# Mutating an antibody against a DUF1801 protein

The surface covered by this antibody consisted mostly of strands and loops, with a helix at one edge, and mixed nonpolar side chains with charged ones. It belonged to a DUF1801 domain-containing protein from the Terrabacteria group. All structures and outcomes here were computed, so any effect on binding is a prediction that no experiment has tested.

Target sequence: MATGKQHPHTAMPSTDELRELIARLHPHHEALYLATHALVLDAVPDVRSEVDLVDGSIGYGARQFGYGGWGMAALQAHKGYVSLFFMQGVELPDPDEVLEGSGKLLRHVKLRSVETLETRAVALRALLSAAKGLHAS

Starting antibody Fv: VH: QVQLVQSGAEVKKPGSSVKVSCKASGYFFDYLNINWVRQAPGQGLEWIGQIEPYDGDTNYNAKFQGRVTITVDKSTTTAYMELSSLRSEDTAVYFCAGSIEFYERRTLTYWGQGTTVTVSS VL: DIQMTQSPSSLSASVGDRVTITCKASQDIGDKLAWYQQKPGKAPKFLIYYADELKWGVPDRFSGSGSGTDFTLTISSLQPEDFATYFCQQAYSYPLTFGQGTKLEIK

Predicted structure:
Amino acid sequence: MATGKQHPHTAMPSTDELRELIARLHPHHEALYLATHALVLDAVPDVRSEVDLVDGSIGYGARQFGYGGWGMAALQAHKGYVSLFFMQGVELPDPDEVLEGSGKLLRHVKLRSVETLETRAVALRALLSAAKGLHAS
Amino acid sequence: QVQLVQSGAEVKKPGSSVKVSCKASGYFFDYLNINWVRQAPGQGLEWIGQIEPYDGDTNYNAKFQGRVTITVDKSTTTAYMELSSLRSEDTAVYFCAGSIEFYERRTLTYWGQGTTVTVSS
Amino acid sequence: DIQMTQSPSSLSASVGDRVTITCKASQDIGDKLAWYQQKPGKAPKFLIYYADELKWGVPDRFSGSGSGTDFTLTISSLQPEDFATYFCQQAYSYPLTFGQGTKLEIK
Repeated sequence: MATGKQHPHTAMPSTDELRELIARLHPHHEALYLATHALVLDAVPDVRSEVDLVDGSIGYGARQFGYGGWGMAALQAHKGYVSLFFMQGVELPDPDEVLEGSGKLLRHVKLRSVETLETRAVALRALLSAAKGLHAS
Repeated sequence: QVQLVQSGAEVKKPGSSVKVSCKASGYFFDYLNINWVRQAPGQGLEWIGQIEPYDGDTNYNAKFQGRVTITVDKSTTTAYMELSSLRSEDTAVYFCAGSIEFYERRTLTYWGQGTTVTVSS
Repeated sequence: DIQMTQSPSSLSASVGDRVTITCKASQDIGDKLAWYQQKPGKAPKFLIYYADELKWGVPDRFSGSGSGTDFTLTISSLQPEDFATYFCQQAYSYPLTFGQGTKLEIK
């Protein structure tokens, strides 16, 4: 049996926890949330993810890539949008100026549609790659 | 999951000081601004001040400036609030509360269980 | 300092009632308003941020509205676990300030 090749099936795992996390959201947010999650997994294929049902979020890269327990990124649903947080976003190069926030560490991107996600996909993948590499030593 | 666990109740005499601790769970301490809020018996909530554990920046309510010191110990992920020159009107439940930029940065999203401080002769 | 004024200070209601609590800021705070629920002997529980956004896990019978100076918390169909004291809080500037609270009691 050959192994080591990328499977041709799904690029994004589907879980009951993920559906539960977004079950209260407008149907528009379900597609957007899942698409954004898939973008993260595609950009950082070796990232581990954890669902947090207390805050309604997915955390990425906890105790990976030199990050602590909150990891490198987090995805959170809000009433009118989905936010992708970069836990040390102030350190990331942002040539397309897509990052928002005024804190000392975090930056985020608010996404209100799959169209916006697609428009920003190249910038988001670059940010995710930079975040993964931020603590490489 | 963010959890804040506070030290136990204190009984103090007027003129003394009290130091209350607030232990935050885990690996997110640098992201969590720690606030202190008190509630006198039968009263509302009163903000005392905050600390940003990342760089130690503090902001105090002017009412308490000069009597309060808020600190952190990153190695134990614990914040402290010390209130000096205690008076009977400082009798209250003292809460620590965390804010994080996932929500509006000045909202108090995670709360400790509270610490009762009683100041009496 | 920004003063936050809640009304009413107390309210009696029955299970199933629709309840409205108001909060007024002494200046324009945009949408920087939070709501908390507090039961006797317990810490406040975070409910709403940005005036109208529910924290994950808060039942959707709760809703918030308003901007500027006038804000409202609504419970559309009161449940037994909703009898508590409710506080608004401005998140606009330091010092952070709270309304005086609204005690919601069973009729």

Numbering runs sequentially along each chain, without a standard antibody scheme. Antibody residues are labeled heavy or light, and unlabeled residues belong to the target. Initially, the heavy chain's binding loops (CDRs) lay mainly over W70, M87 and the stretch from S102 to L106, while the light chain reached L21, L53 to G56, H78 and K79. Each trial was compared with the incumbent, the best design up to that point.

## Trial 1

The mutations were heavy D30->Q + heavy Y31->W + heavy D57->E + heavy I100->A. Heavy D30 had grazed L105, while heavy Y31 had rested on M87, L105 and L106 and hydrogen-bonded to the M87 backbone. Heavy D57 had formed a salt bridge with K104, and heavy I100 had touched W70.

The variant ranked worse and was dropped. Heavy Q30 made only glancing contacts, heavy W31 kept the backbone bond and reached W70, and heavy E57 kept the salt bridge. Heavy A100 lost steady contact, so reduced nonpolar cover on W70 was a plausible cause, though it was not isolated.

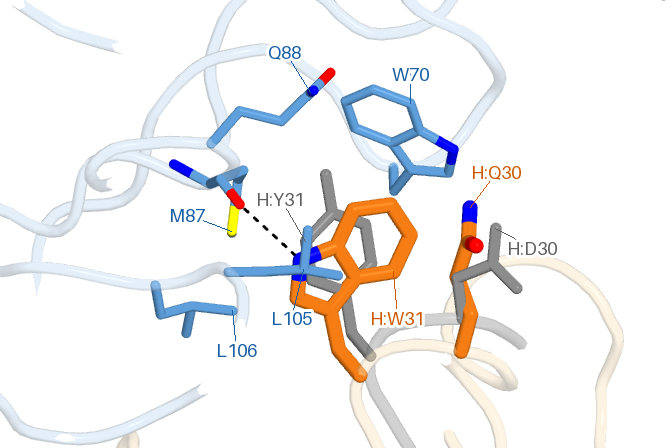
Heavy Y31->W + heavy D30->Q beside target W70, M87, Q88, L105 and L106, with old side chains gray, new ones orange and target residues blue. These views use one predicted model apiece and draw its polar contacts as dashes; a bond that most other predictions lack is treated as absent in the text.

## Trial 2

Heavy D30->I + heavy E52->D replaced the aspartate at the fringe of L105 and shortened a glutamate that had lain against K104 in a salt bridge.

This pair ranked better and became the incumbent. Heavy I30 settled onto L105, heavy D52 preserved the salt bridge, and heavy Y27 gained contact with W70. Isoleucine probably suited a leucine neighbor better than a carboxylate had, but either mutation could have contributed.

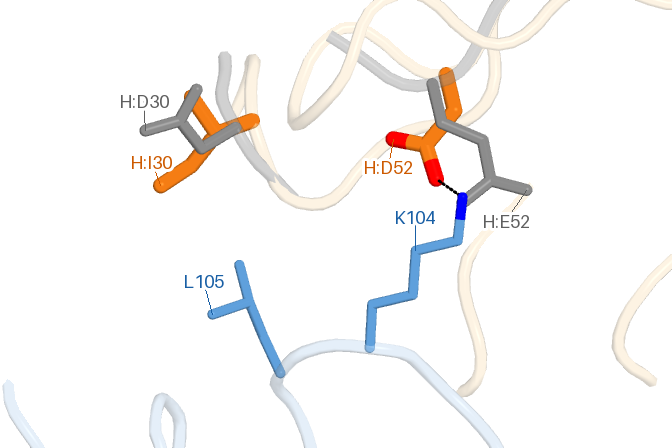
Heavy E52->D + heavy D30->I with target K104 and L105.

## Trial 3

Heavy Y27->W + heavy Y103->F altered two tyrosines. The first had covered G69 and W70, and the second had hydrogen-bonded to target D55 and Q76.

The result ranked worse, leaving the incumbent in place. Heavy W27 touched the same residues as before. Heavy F103 stayed against its partners but had no hydroxyl to bond with them, a likely cost beside such polar groups. Backbone hydrogen bonds from heavy E101 and light W56 also disappeared.

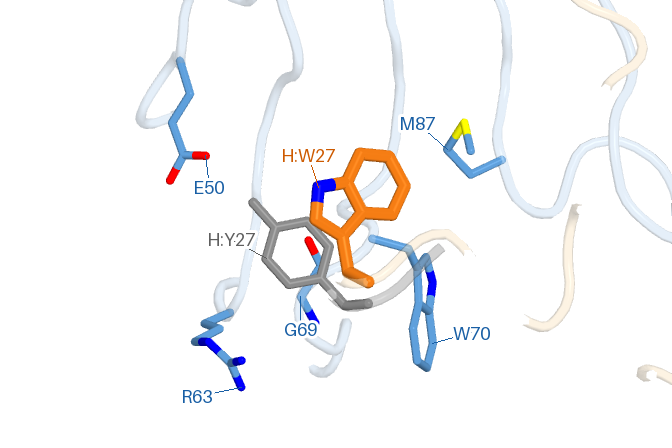
Heavy Y27->W amid target E50, R63, G69, W70 and M87.

## Trial 4

Heavy F28->P changed a CDR-H1 residue whose ring had leaned on W70.

Proline ranked worse and was not kept. It still touched W70, and heavy E101 gained contact with L106, but heavy Y27 left G69 and hydrogen bonds to the S102 and V54 backbones were lost. Proline restricts backbone geometry, so it may have shifted the loop and its neighbors.

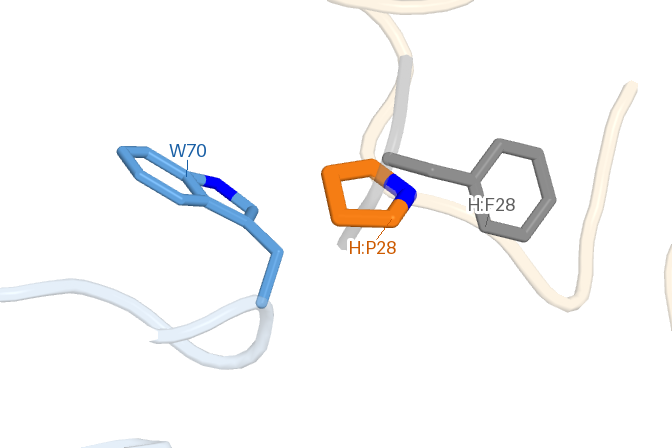
Heavy F28->P next to target W70.

## Trial 5

Next came heavy E101->V + heavy Y110->T. Heavy E101 had hydrogen-bonded to the backbone at S102 and G103, and heavy Y110 had lain against target D55 and bonded to it.

The design ranked far worse and was discarded. Heavy V101 touched L106, but its side chain could not accept hydrogen bonds. Heavy T110 made no steady contact, and heavy Y103 also lost its bond to target D55. Removing polar attachments at two separate sites probably outweighed the new nonpolar contact.

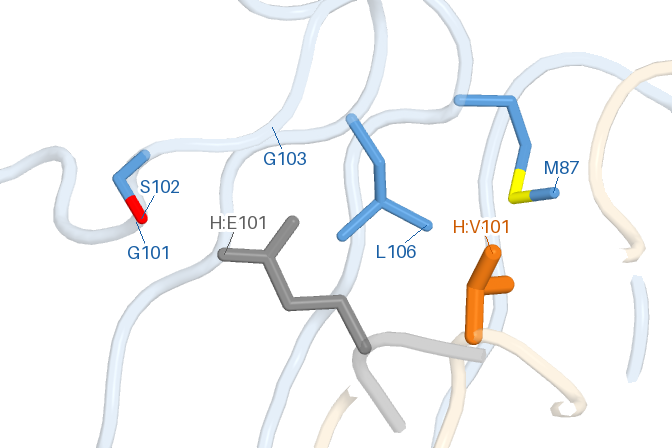
Heavy E101->V with target M87, G101, S102, G103 and L106.

## Trial 6

Light E53->D shortened a CDR-L2 side chain that, in the incumbent, had only brushed H78, K79 and Y81.

It ranked better and was carried forward. Light D53 fitted against H78 and K79 and hydrogen-bonded to the K79 backbone, while light D52 also came against K79. The shorter carboxylate apparently matched the spacing here, enough to offset losses that included the salt bridge from light K55 to target D55.

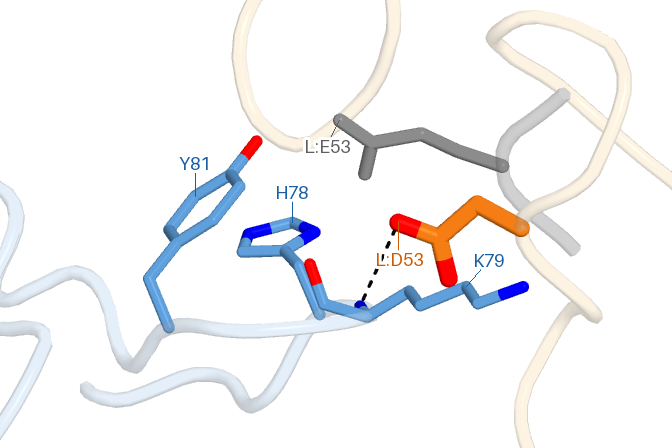
Light E53->D beside target H78, K79 and Y81.

## Trial 7

This trial combined heavy F28->H + heavy Y31->P + heavy D57->N + light Y49->D. Heavy F28 had touched W70, and heavy Y31 had spanned W70, M87, L105 and L106. Heavy D57 had paired with K104, while light Y49 had rested on H78 and hydrogen-bonded to it.

Ranking far worse, the combination was rejected. The model could not place the antibody reliably, so no new contacts could be read. Losing both tyrosines may have mattered, but no single mutation could be blamed.

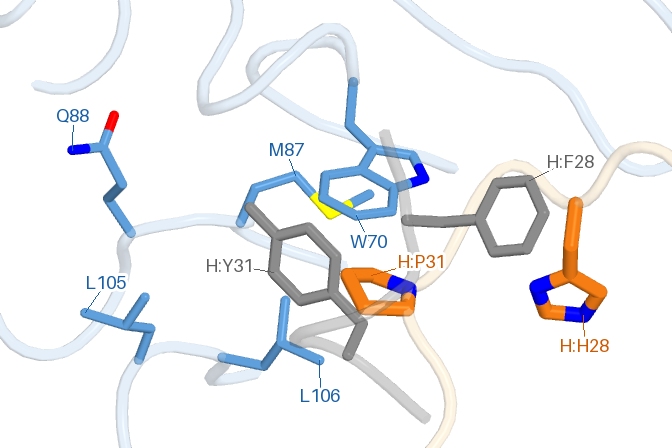
Heavy Y31->P + heavy F28->H with target W70, M87, Q88, L105 and L106.

## Trial 8

Heavy F28->L + heavy Y31->T + heavy F102->L + heavy Y110->Q exchanged four aromatic residues. Heavy F28 had met W70, heavy Y31 had covered the patch from W70 to L106, heavy F102 had sat among W70, F85, M87 and L106, and heavy Y110 had bonded to target D55.

The incumbent stayed, as this variant ranked far worse. Heavy L28 still reached W70, but heavy T31 retained only L105 and L106, heavy L102 touched only Q76 and F85, and heavy Q110 had no stable partner. The smaller side chains probably could not cover the broad nonpolar patch as the rings had.

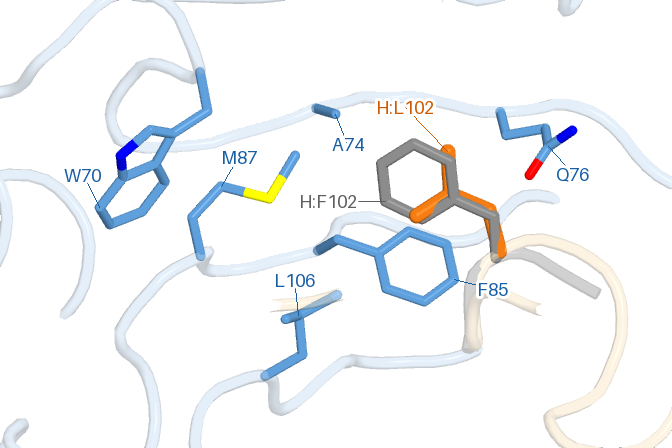
Heavy F102->L among target W70, A74, Q76, F85, M87 and L106.

## Trial 9

The mutations were heavy F28->A + heavy D57->K + light A91->S + light Y92->K. Heavy F28 had contacted W70 and heavy D57 had formed its salt bridge with K104. Neither light residue had steadily touched the target.

Together they ranked better, and all four entered the incumbent. Heavy A28 still met W70, heavy Y27 regained it, and heavy E101 came against G101. Heavy K57, light S91 and light K92 had no steady target contacts. The contacts did not clearly explain the gain, but neither the ring at heavy 28 nor the salt bridge at heavy 57 was required in this combination.

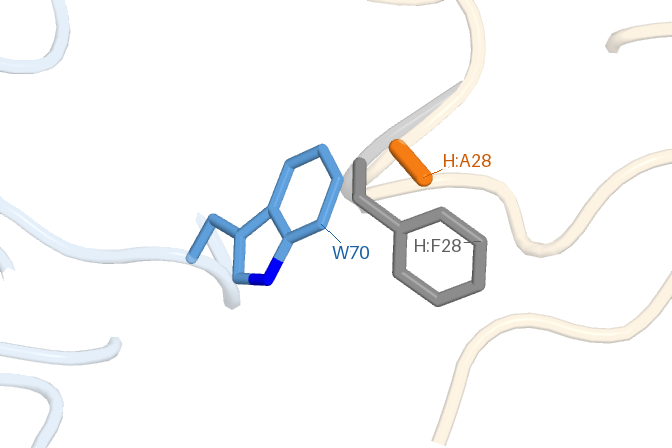
Heavy F28->A alongside target W70.

## Trial 10

Heavy Y54->F + heavy I100->S changed a tyrosine lying on K104 and L105 and an isoleucine lying on W70 and L106.

This design ranked far worse and was set aside. Heavy F54 kept both neighbors, whereas heavy S100 lost its hold, and the adjacent heavy E101 let go of G101 and S102. As with alanine in trial 1, a small residue at heavy 100 seemed unable to reach the patch, although both trials included other mutations.

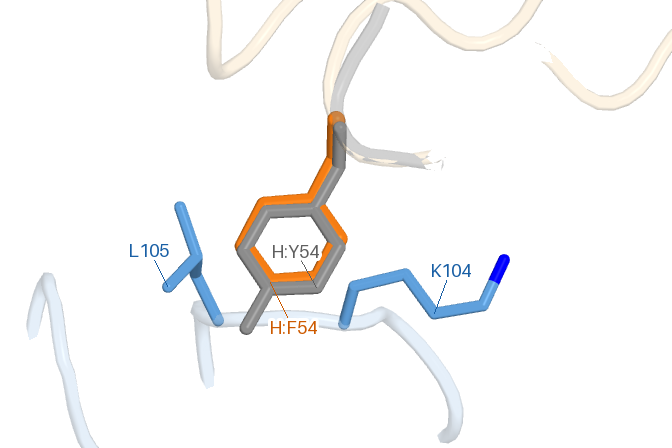
Heavy Y54->F against target K104 and L105.

## Trial 11

Heavy D52->N swapped an acid for its neutral amide. The aspartate had formed a salt bridge with K104.

On its own, this mutation ranked far worse, and the aspartate stayed. No dependable binding arrangement emerged from the model. Asparagine is nearly the same size, and both glutamate and aspartate had paired with K104, so the missing negative charge was the likely cause.

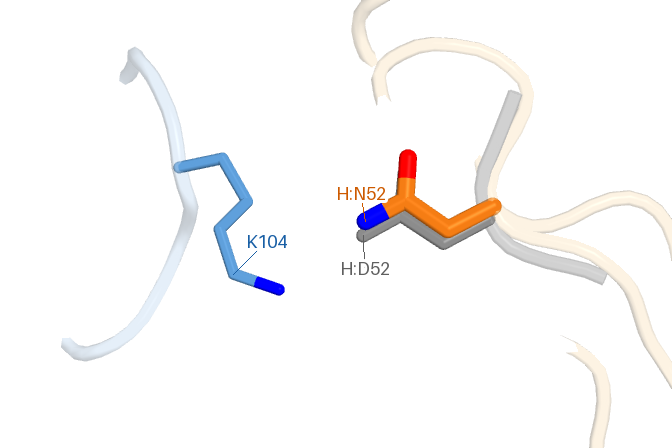
Heavy D52->N near target K104, with the variant superimposed on the earlier design's pose.

## Trial 12

Light D53->V replaced the aspartate that had nestled against H78 and K79 and bonded to the K79 backbone.

Valine ranked far worse and was not adopted. It merely skimmed H78 and Y81, light D52 no longer lay against K79, and more distant polar contacts with M87 and K104 were lost. Together with trial 6, this suggested that the site favored a hydrogen-bond acceptor on a short side chain.

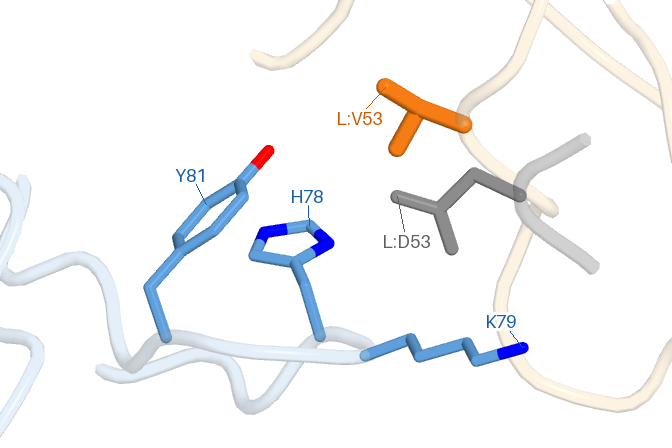
Light D53->V with target H78, K79 and Y81.

## Trial 13

Here the mutations were heavy Y27->I + heavy Y31->S + heavy E101->F + heavy F102->K. Heavy Y27 had touched G69 and W70, while heavy Y31 and heavy F102 had shared the patch around W70 and M87. Heavy E101 had met G101 and bonded to the S102 backbone.

The set ranked far worse and was abandoned, with the antibody's placement too uncertain to assign contacts. Putting a charged lysine into a nonpolar site was one plausible cause, as were the lost rings and hydrogen bonds.

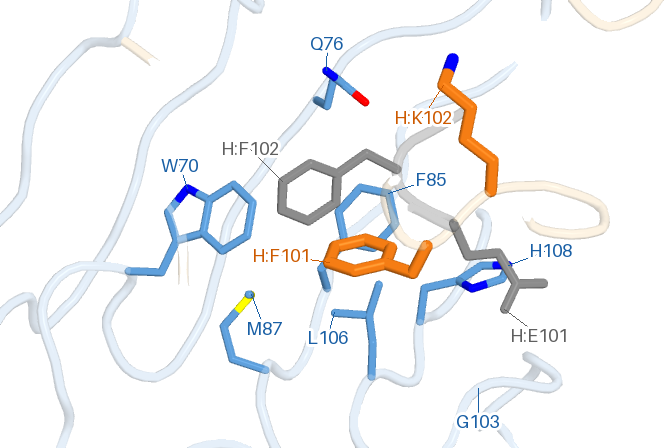
Heavy E101->F + heavy F102->K, overlaid on the earlier design's pose, with target W70, Q76, F85, M87, G103, L106 and H108.

## Trial 14

Light D52->P changed an aspartate that had rested against K79 in a salt bridge.

The variant ranked far worse, so the incumbent remained. Light P52 made no lasting contact, light D53 lost H78, and heavy-chain contacts with M87 and Q76 were partly lost. The missing charge, a constrained loop backbone, or both could have been responsible.

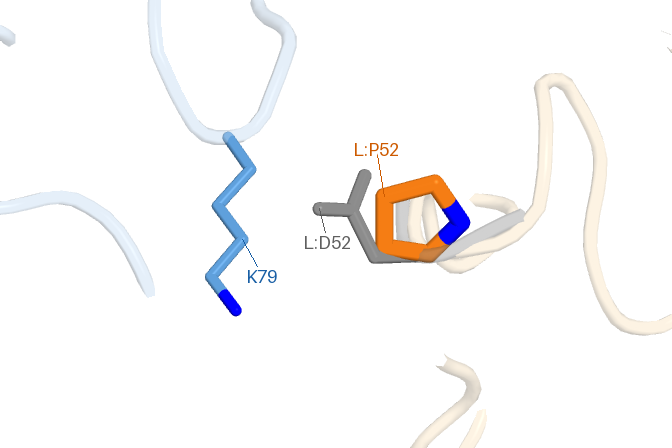
Light D52->P beside target K79.

## The overall best design

The incumbent from trial 9 ranked far better than the start, and its interface was predicted with confidence. It carried heavy F28->A + heavy D30->I + heavy E52->D + heavy D57->K + light E53->D + light A91->S + light Y92->K.

Final antibody Fv: VH: QVQLVQSGAEVKKPGSSVKVSCKASGYAFIYLNINWVRQAPGQGLEWIGQIDPYDGKTNYNAKFQGRVTITVDKSTTTAYMELSSLRSEDTAVYFCAGSIEFYERRTLTYWGQGTTVTVSS VL: DIQMTQSPSSLSASVGDRVTITCKASQDIGDKLAWYQQKPGKAPKFLIYYADDLKWGVPDRFSGSGSGTDFTLTISSLQPEDFATYFCQQSKSYPLTFGQGTKLEIK

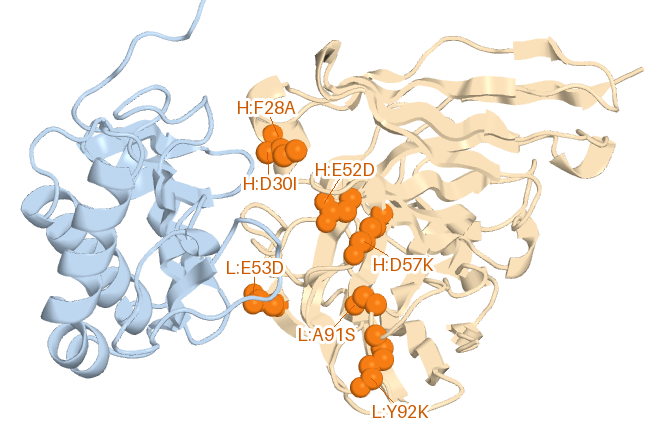
The whole final complex, with the target pale blue, the antibody pale orange and side chains that differ from the start as orange spheres.

## What the predictions favor

The predictions favored broad nonpolar cover over W70, F85, M87, L105 and L106, supplied by aromatic rings at heavy 27, 31 and 102 and isoleucines at heavy 30 and 100. This evidence came from combined mutations. At heavy 28, alanine was tolerated.

Around that patch, they favored short acidic side chains: heavy D52 facing K104, and light D52 and light D53 facing K79. Single mutations supported each of these. The better designs also kept heavy E101 by the S102 backbone and the hydroxyls of heavy Y103 and heavy Y110 by target D55. Light Y49 on H78 and light W56 near L21 completed the modeled interface, though their individual contributions were untested.

The changes to avoid, by these predictions, were removing those acids or hydroxyls, shrinking heavy 31, 100 or 102, and introducing proline at the loop positions tried.